# A nanobody against an acidic helix of phosphoribosyl-ATP pyrophosphohydrolase

A glutamate midway along a strongly acidic helix marked the centre of this site on a bacterial phosphoribosyl-ATP pyrophosphohydrolase, with a leucine and an isoleucine forming a hydrophobic patch beside it. All structures and effects on binding described here were computed by a prediction model, not measured in the laboratory.

Target: MTYSEKLEGTKINYPFDEWYEAYNSGLDQYTDENCDRAKIILDNLIEKLISLEETAPEEEKIGLFEEAVELLNILNEENDGSLIETSESKHLYALFDQIAIAAGLNPEKYGEGKGIASEWSEW

Starting nanobody: QLQLVESGGGLVQAGGSLRLSCTASGSTFFMGWFRQGPGKEREFVASIFSIGDSTYYVDSVKGRFTISRDNAKNTLYLQMNSLKSEDTAVYYCAAKLPGGRAEDRHWGKGTRVTVSS

Predicted starting complex, target first:
């Protein structure tokens, strides 16, 4: 698989269909706007990693992860921490690690084994 | 430590424009604008990141507000066009160094924007 194909393939592990459905189950924080913003954050991370190319310096790739996590921090703060609680954070940590592996990074080098996103997450 | 100084607030008629500035005392990874309207909680408005100059906006300001920065001056700008009464707020500049947690966000003192009808 090419670099781009590995990165695009990680989208199969997106949680956002579950988030959109959660609104219909009475969880009012999962509005279309909130779900769209979260999905766009992850889509942009993948797109930017592809645009940097596989051989880009590790520091530049890591900066893109920090950017995505900080945007999720902001989104979660706007919703009083209700979008990303324990279940959601475990899913997102795993997803970020899968993206890191697809990007050619070793997620064990970051987050002290808790996942690369845990370096910066507030969730 | 990192210091932030905002300017450019004032009174403006609805439909008008205003440009906010925020000067940081050093380089930053993240810079952004938040605002707090009367009786409301502080909300995100727009952000810009050092890598690729990526910009993000809350939906209510898309197409009307433009965030930008001048890296040589460590200065963040917010161009606000087509202003509405709902944009009335104290606008706060925020910034982070790389690797910080959300609680490590640095804040300016704020600049008041009043949009009259």

Numbering is sequential along each chain and follows no antibody scheme. At the start, that glutamate, target E70, formed salt bridges with binder K96 and R105, and R105 also reached target E77. Binder F30, F34 and F44 gathered around target I74, while binder F29 and F49 lay along the same helix. Binder S54 and Y56 hydrogen-bonded to target K48 and E67. All mutations were in the binder.

## 1. Positions 54 and 98

S to R at position 54 with P to L at position 98, versus the starting design: predicted weaker. The serine had bonded to target K48 and E67, while the proline only grazed E66. The variant could not be placed reliably. Arginine may have been too long, or too positive beside target K48, but the mutations were not separated.

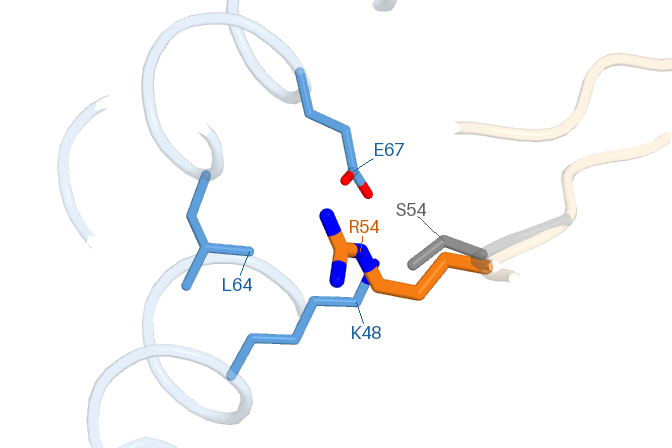
S to R at position 54, laid onto the earlier pose, with the old side chain gray, the new one orange, and target K48, L64 and E67 blue. In every panel, a dashed line is a polar contact in that particular model; the text counts only contacts that most of the models share.

## 2. Positions 54 and 56

With S to H at position 54 and Y to L at position 56, the nanobody was predicted to bind more loosely than the starting design. Both mutations removed hydroxyls that had bonded to target K48 and E67, and the tyrosine had also rested against E67 and L71. No dependable complex emerged, perhaps because this polar edge no longer fitted.

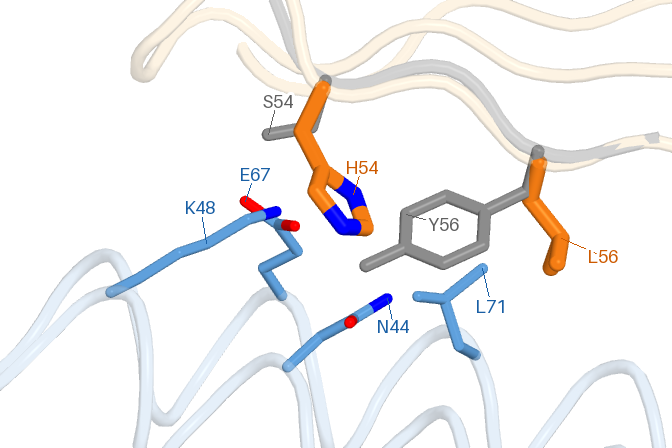
S to H at position 54 and Y to L at position 56, laid onto the earlier pose beside target N44, K48, E67 and L71.

## 3. Positions 51 and 52

Given I to P at position 51 and G to L at position 52, the modelled hold on the target tightened greatly, making this the best design so far. The isoleucine had leaned on target G63; the proline made no consistent contact. The leucine brushed target L52 and L64, a hydrophobic spot the glycine had not reached.

Elsewhere, binder Y56 lost its hydrogen bonds, and binder D59 no longer sat near the like-charged target E33. Less repulsion and a little hydrophobic cover may have helped, though these contacts hardly explained so large a gain.

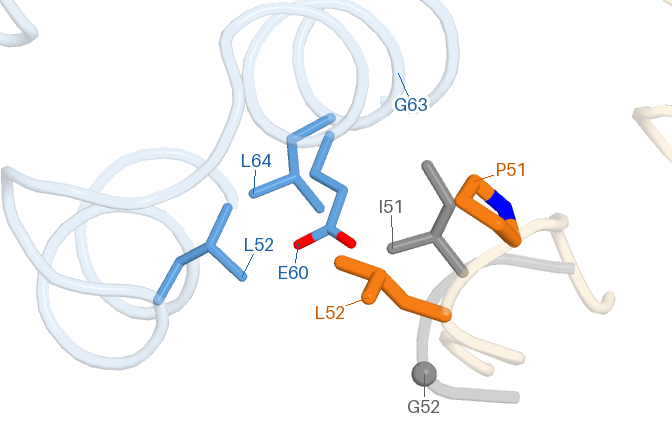
I to P at position 51 and G to L at position 52, with target L52, E60, G63 and L64.

## 4. Positions 30 and 103

The variant with F to Y at position 30 and E to P at position 103 was predicted to engage the target far less strongly than design 3. The phenylalanine had lain against target E70 and I74, and the glutamate had skimmed target E122. The new arrangement was uncertain. Either burying a hydroxyl or constraining the loop with proline could have been costly.

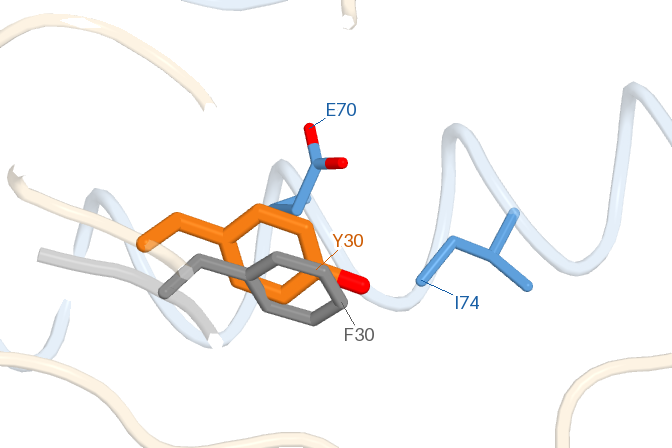
F to Y at position 30, with target E70 and I74.

## 5. Positions 52 and 105

Following L to F at position 52 and R to M at position 105, the computed complex showed severely impaired binding relative to design 3. The leucine had lightly met target L52 and L64, and the arginine had paired with target E70 and E77. No convincing placement remained. Neutral methionine cannot form salt bridges, a likely cost, although the bulkier ring may also have contributed.

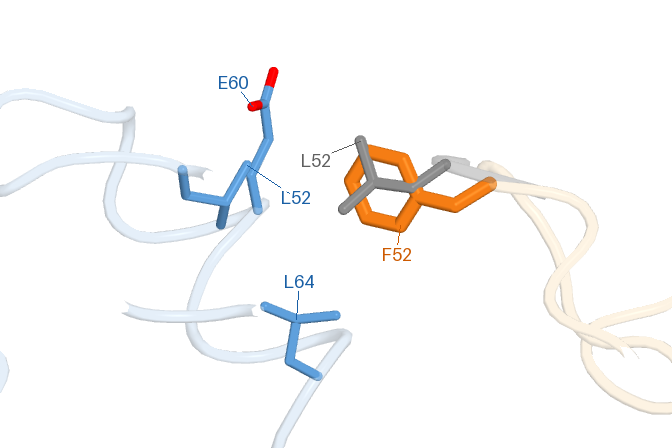
L to F at position 52, with target L52, E60 and L64.

## 6. Position 29

Compared with design 3, the binder carrying F to M at position 29 showed a large loss of predicted affinity. The ring had rested on target E66 and E67, and with methionine the binder had no well-defined position. Hydrophobic character alone was apparently not enough against these glutamates.

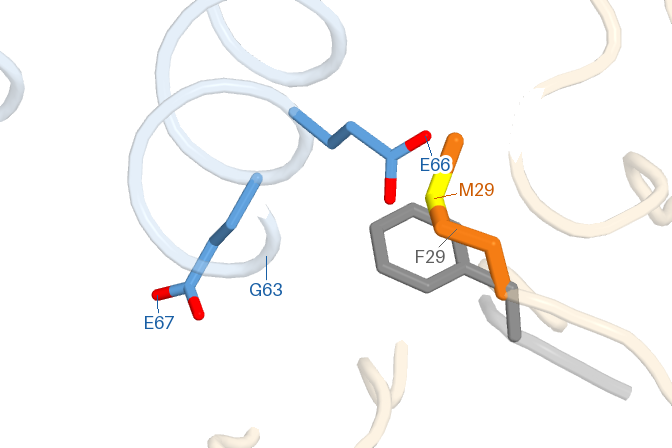
F to M at position 29, with target G63, E66 and E67.

## 7. Positions 52 and 105

L to F at position 52 with R to L at position 105, versus design 3: predicted far weaker. The charge facing target E70 and E77 was again removed, and the complex was again poorly defined. Since design 5 shared the phenylalanine, the two positions could not be disentangled.

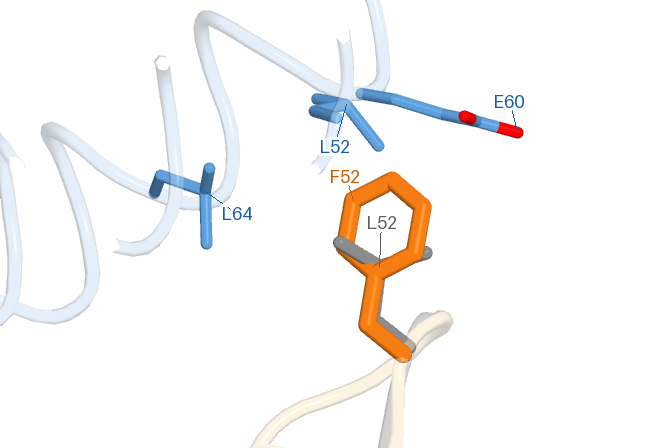
L to F at position 52, laid onto the earlier pose beside target L52, E60 and L64.

## 8. Positions 30 and 100

With F to R at position 30 and G to H at position 100, the nanobody was expected to bind much more loosely than design 3. The ring covering target E70 and I74 was gone, as was a glycine that had grazed E66, and no trustworthy arrangement resulted. Even on an acidic surface, charge may be a poor substitute for hydrophobic contact, though the histidine could share the blame.

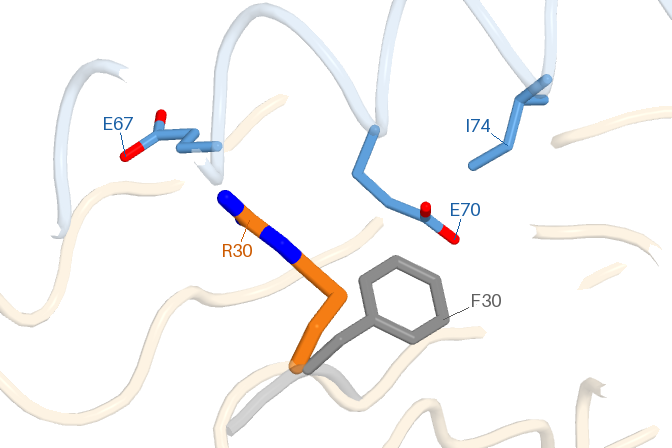
F to R at position 30, laid onto the earlier pose beside target E67, E70 and I74.

## 9. Positions 98 and 102

Once P to R at position 98 and A to G at position 102 were present, the predicted hold tightened relative to design 3, and both were kept. The arginine just reached target E66, whereas the proline had no lasting contact. The alanine had sat against target W120 and E122; the glycine only brushed E122.

Binder F44 gained contact with target R37, and the backbone of binder G99 bonded to target E66. A more flexible, more positive loop may have settled better against the acidic surface.

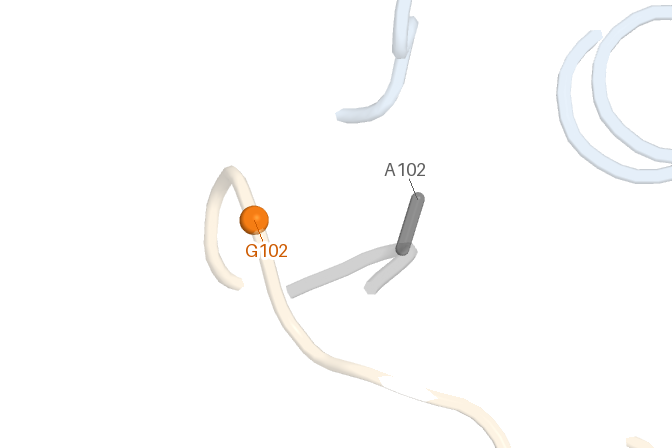
A to G at position 102, with the old binder laid onto the new pose.

## 10. Position 29

The variant with F to R at position 29 was modelled as engaging the target far more strongly than design 9, and became the best design so far. Arginine kept the ring's contact with target E66 and added a salt bridge to it. That charge pairing, unavailable to methionine, probably explained their opposite outcomes.

Binder L52 now sat firmly against target L52, and the backbone of binder T55 bonded to target K48. Binder F49 traded target L71 for E66, while binder G99 lost its hydrogen bond.

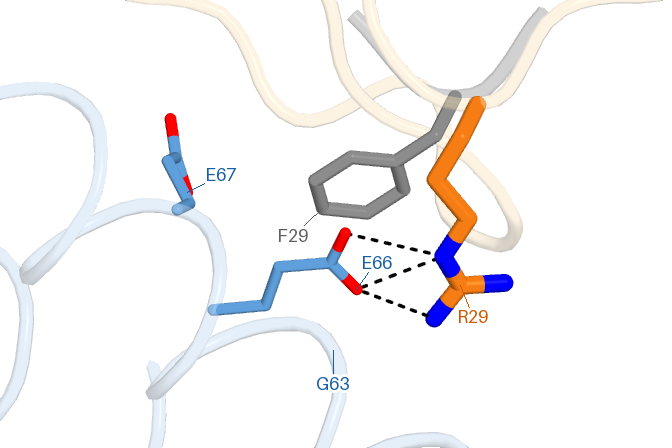
F to R at position 29, with target G63, E66 and E67.

## 11. Positions 54 and 101

Following S to R at position 54 and R to M at position 101, predicted binding fell sharply below that of design 10. Binder R101 had lain against target W120 and hydrogen-bonded to Y93, S121 and the backbone at S118, E119 and S121. Methionine could not reproduce the side-chain bonds, and the serine facing target K48 and E67 was gone too. With no reliable structure for the variant, either loss could have been responsible.

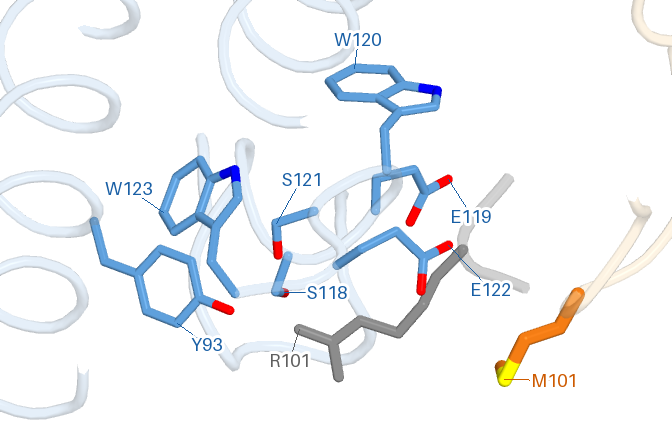
R to M at position 101, laid onto the earlier pose beside target Y93 and S118 through W123.

## 12. Position 105

Compared with design 10, the binder carrying R to L at position 105 showed a loss of computed affinity. The salt bridges to target E70 and E77 vanished, leucine found no stable partner, and binder F30 lost contact with target E70. This single mutation supported the inference that charge mattered here.

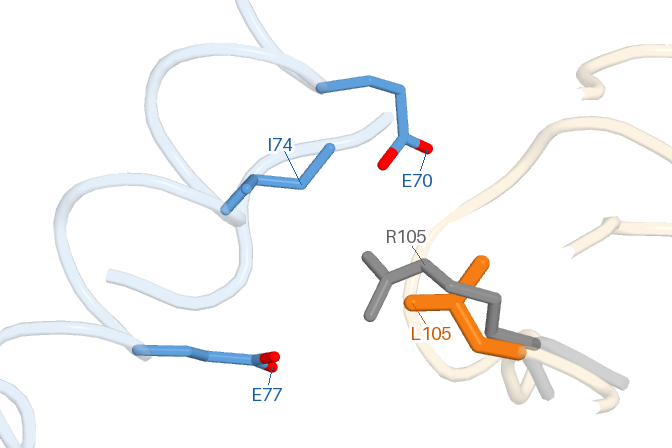
R to L at position 105, with target E70, I74 and E77.

## 13. Position 51

P to N at position 51, versus design 10: predicted about equivalent, so proline stayed. Unlike proline, asparagine bonded to the backbone of target E60 and rested on G63, but binder L52 lost contact with target L64. Gain and loss may have cancelled.

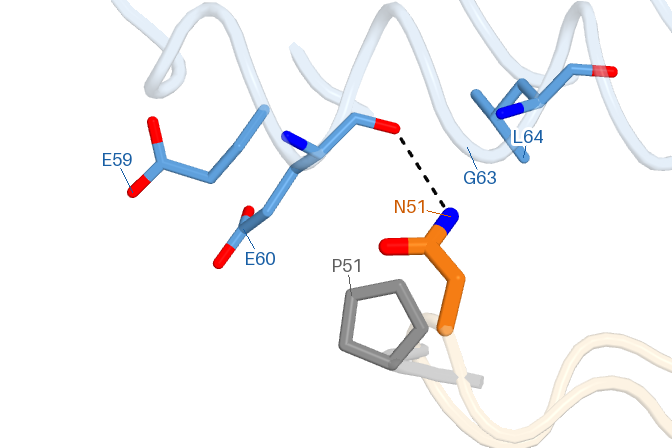
P to N at position 51, with target E59, E60, G63 and L64.

## 14. Position 102

With G to R at position 102, the nanobody was predicted to bind more loosely than design 10. The glycine backbone had bonded to target E122, whereas arginine made no persistent contact. Binder K96 gained a salt bridge with target E122, but binder R101 lost hydrogen bonds to target Y93 and S121. The large side chain probably disturbed its neighbour's seating.

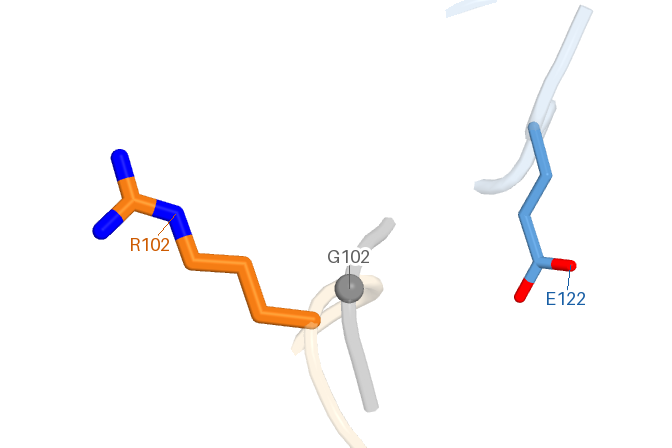
G to R at position 102, with target E122.

## 15. Positions 47 and 105

Given S to W at position 47 and R to E at position 105, the modelled hold loosened greatly relative to design 10. The serine had only skimmed target L71, while the arginine had paired with E70 and E77. The variant found no credible placement. Repulsion between glutamates was a likely cause, and tryptophan may have added crowding.

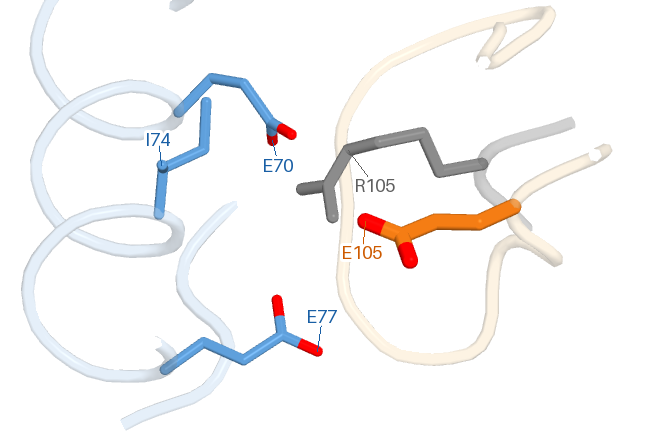
R to E at position 105, with target E70, I74 and E77.

## 16. Positions 47 and 100

The variant with S to T at position 47 and G to N at position 100 was computed to engage the target less strongly than design 10. The serine had grazed target L71, and the glycine E119, W120 and E122; neither replacement held a contact.

The binder shifted. Its R29 stopped lying against target E66 and gained a salt bridge with E70, and its F44 lost target L71 and a backbone bond to E78. New contacts from binder F49 to target L71 and binder P51 to target E60 apparently did not compensate.

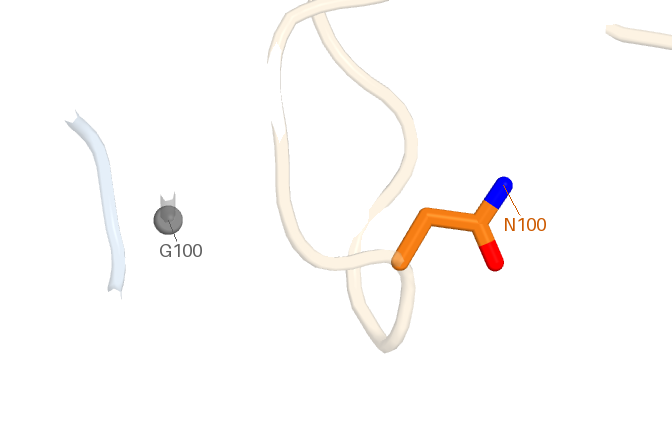
G to N at position 100, with the old binder laid onto the new pose.

## What the target wants from a binder

The overall best was design 10, predicted to bind far more strongly than the start. It carried R29, P51, L52, R98 and G102.

Final sequence: QLQLVESGGGLVQAGGSLRLSCTASGSTRFMGWFRQGPGKEREFVASIFSPLDSTYYVDSVKGRFTISRDNAKNTLYLQMNSLKSEDTAVYYCAAKLRGGRGEDRHWGKGTRVTVSS

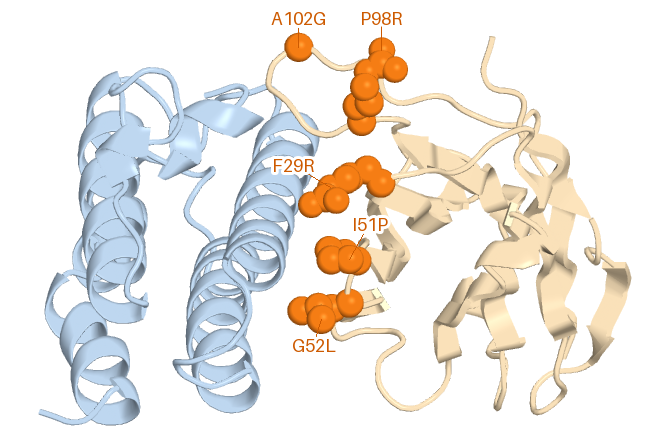
The final complex, target pale blue and binder pale orange, with side chains that differ from the start as orange spheres.

The predictions favored positive side chains with specific partners: binder R29 against target E66, K96 against E70, and R105 against E70 and E77. Binder F30, F34 and F44 covered the hydrophobic patch around target I74, with binder F49 and Y56 alongside. At the edges, binder L52 met target L52 and L64, the small polar binder S54 bonded to target K48 and E67, and binder R101 gripped the target's C-terminal segment. These hydrophobic and edge roles were inferred from contacts or paired mutations, so they were less certain.

The predictions argued against methionine at binder position 29, losing the positive charge at 105, and a bulky residue at 102. More tentatively, they favored keeping F30 and R101, with small residues at 47, 54 and 100. Position 51 accepted either proline or asparagine.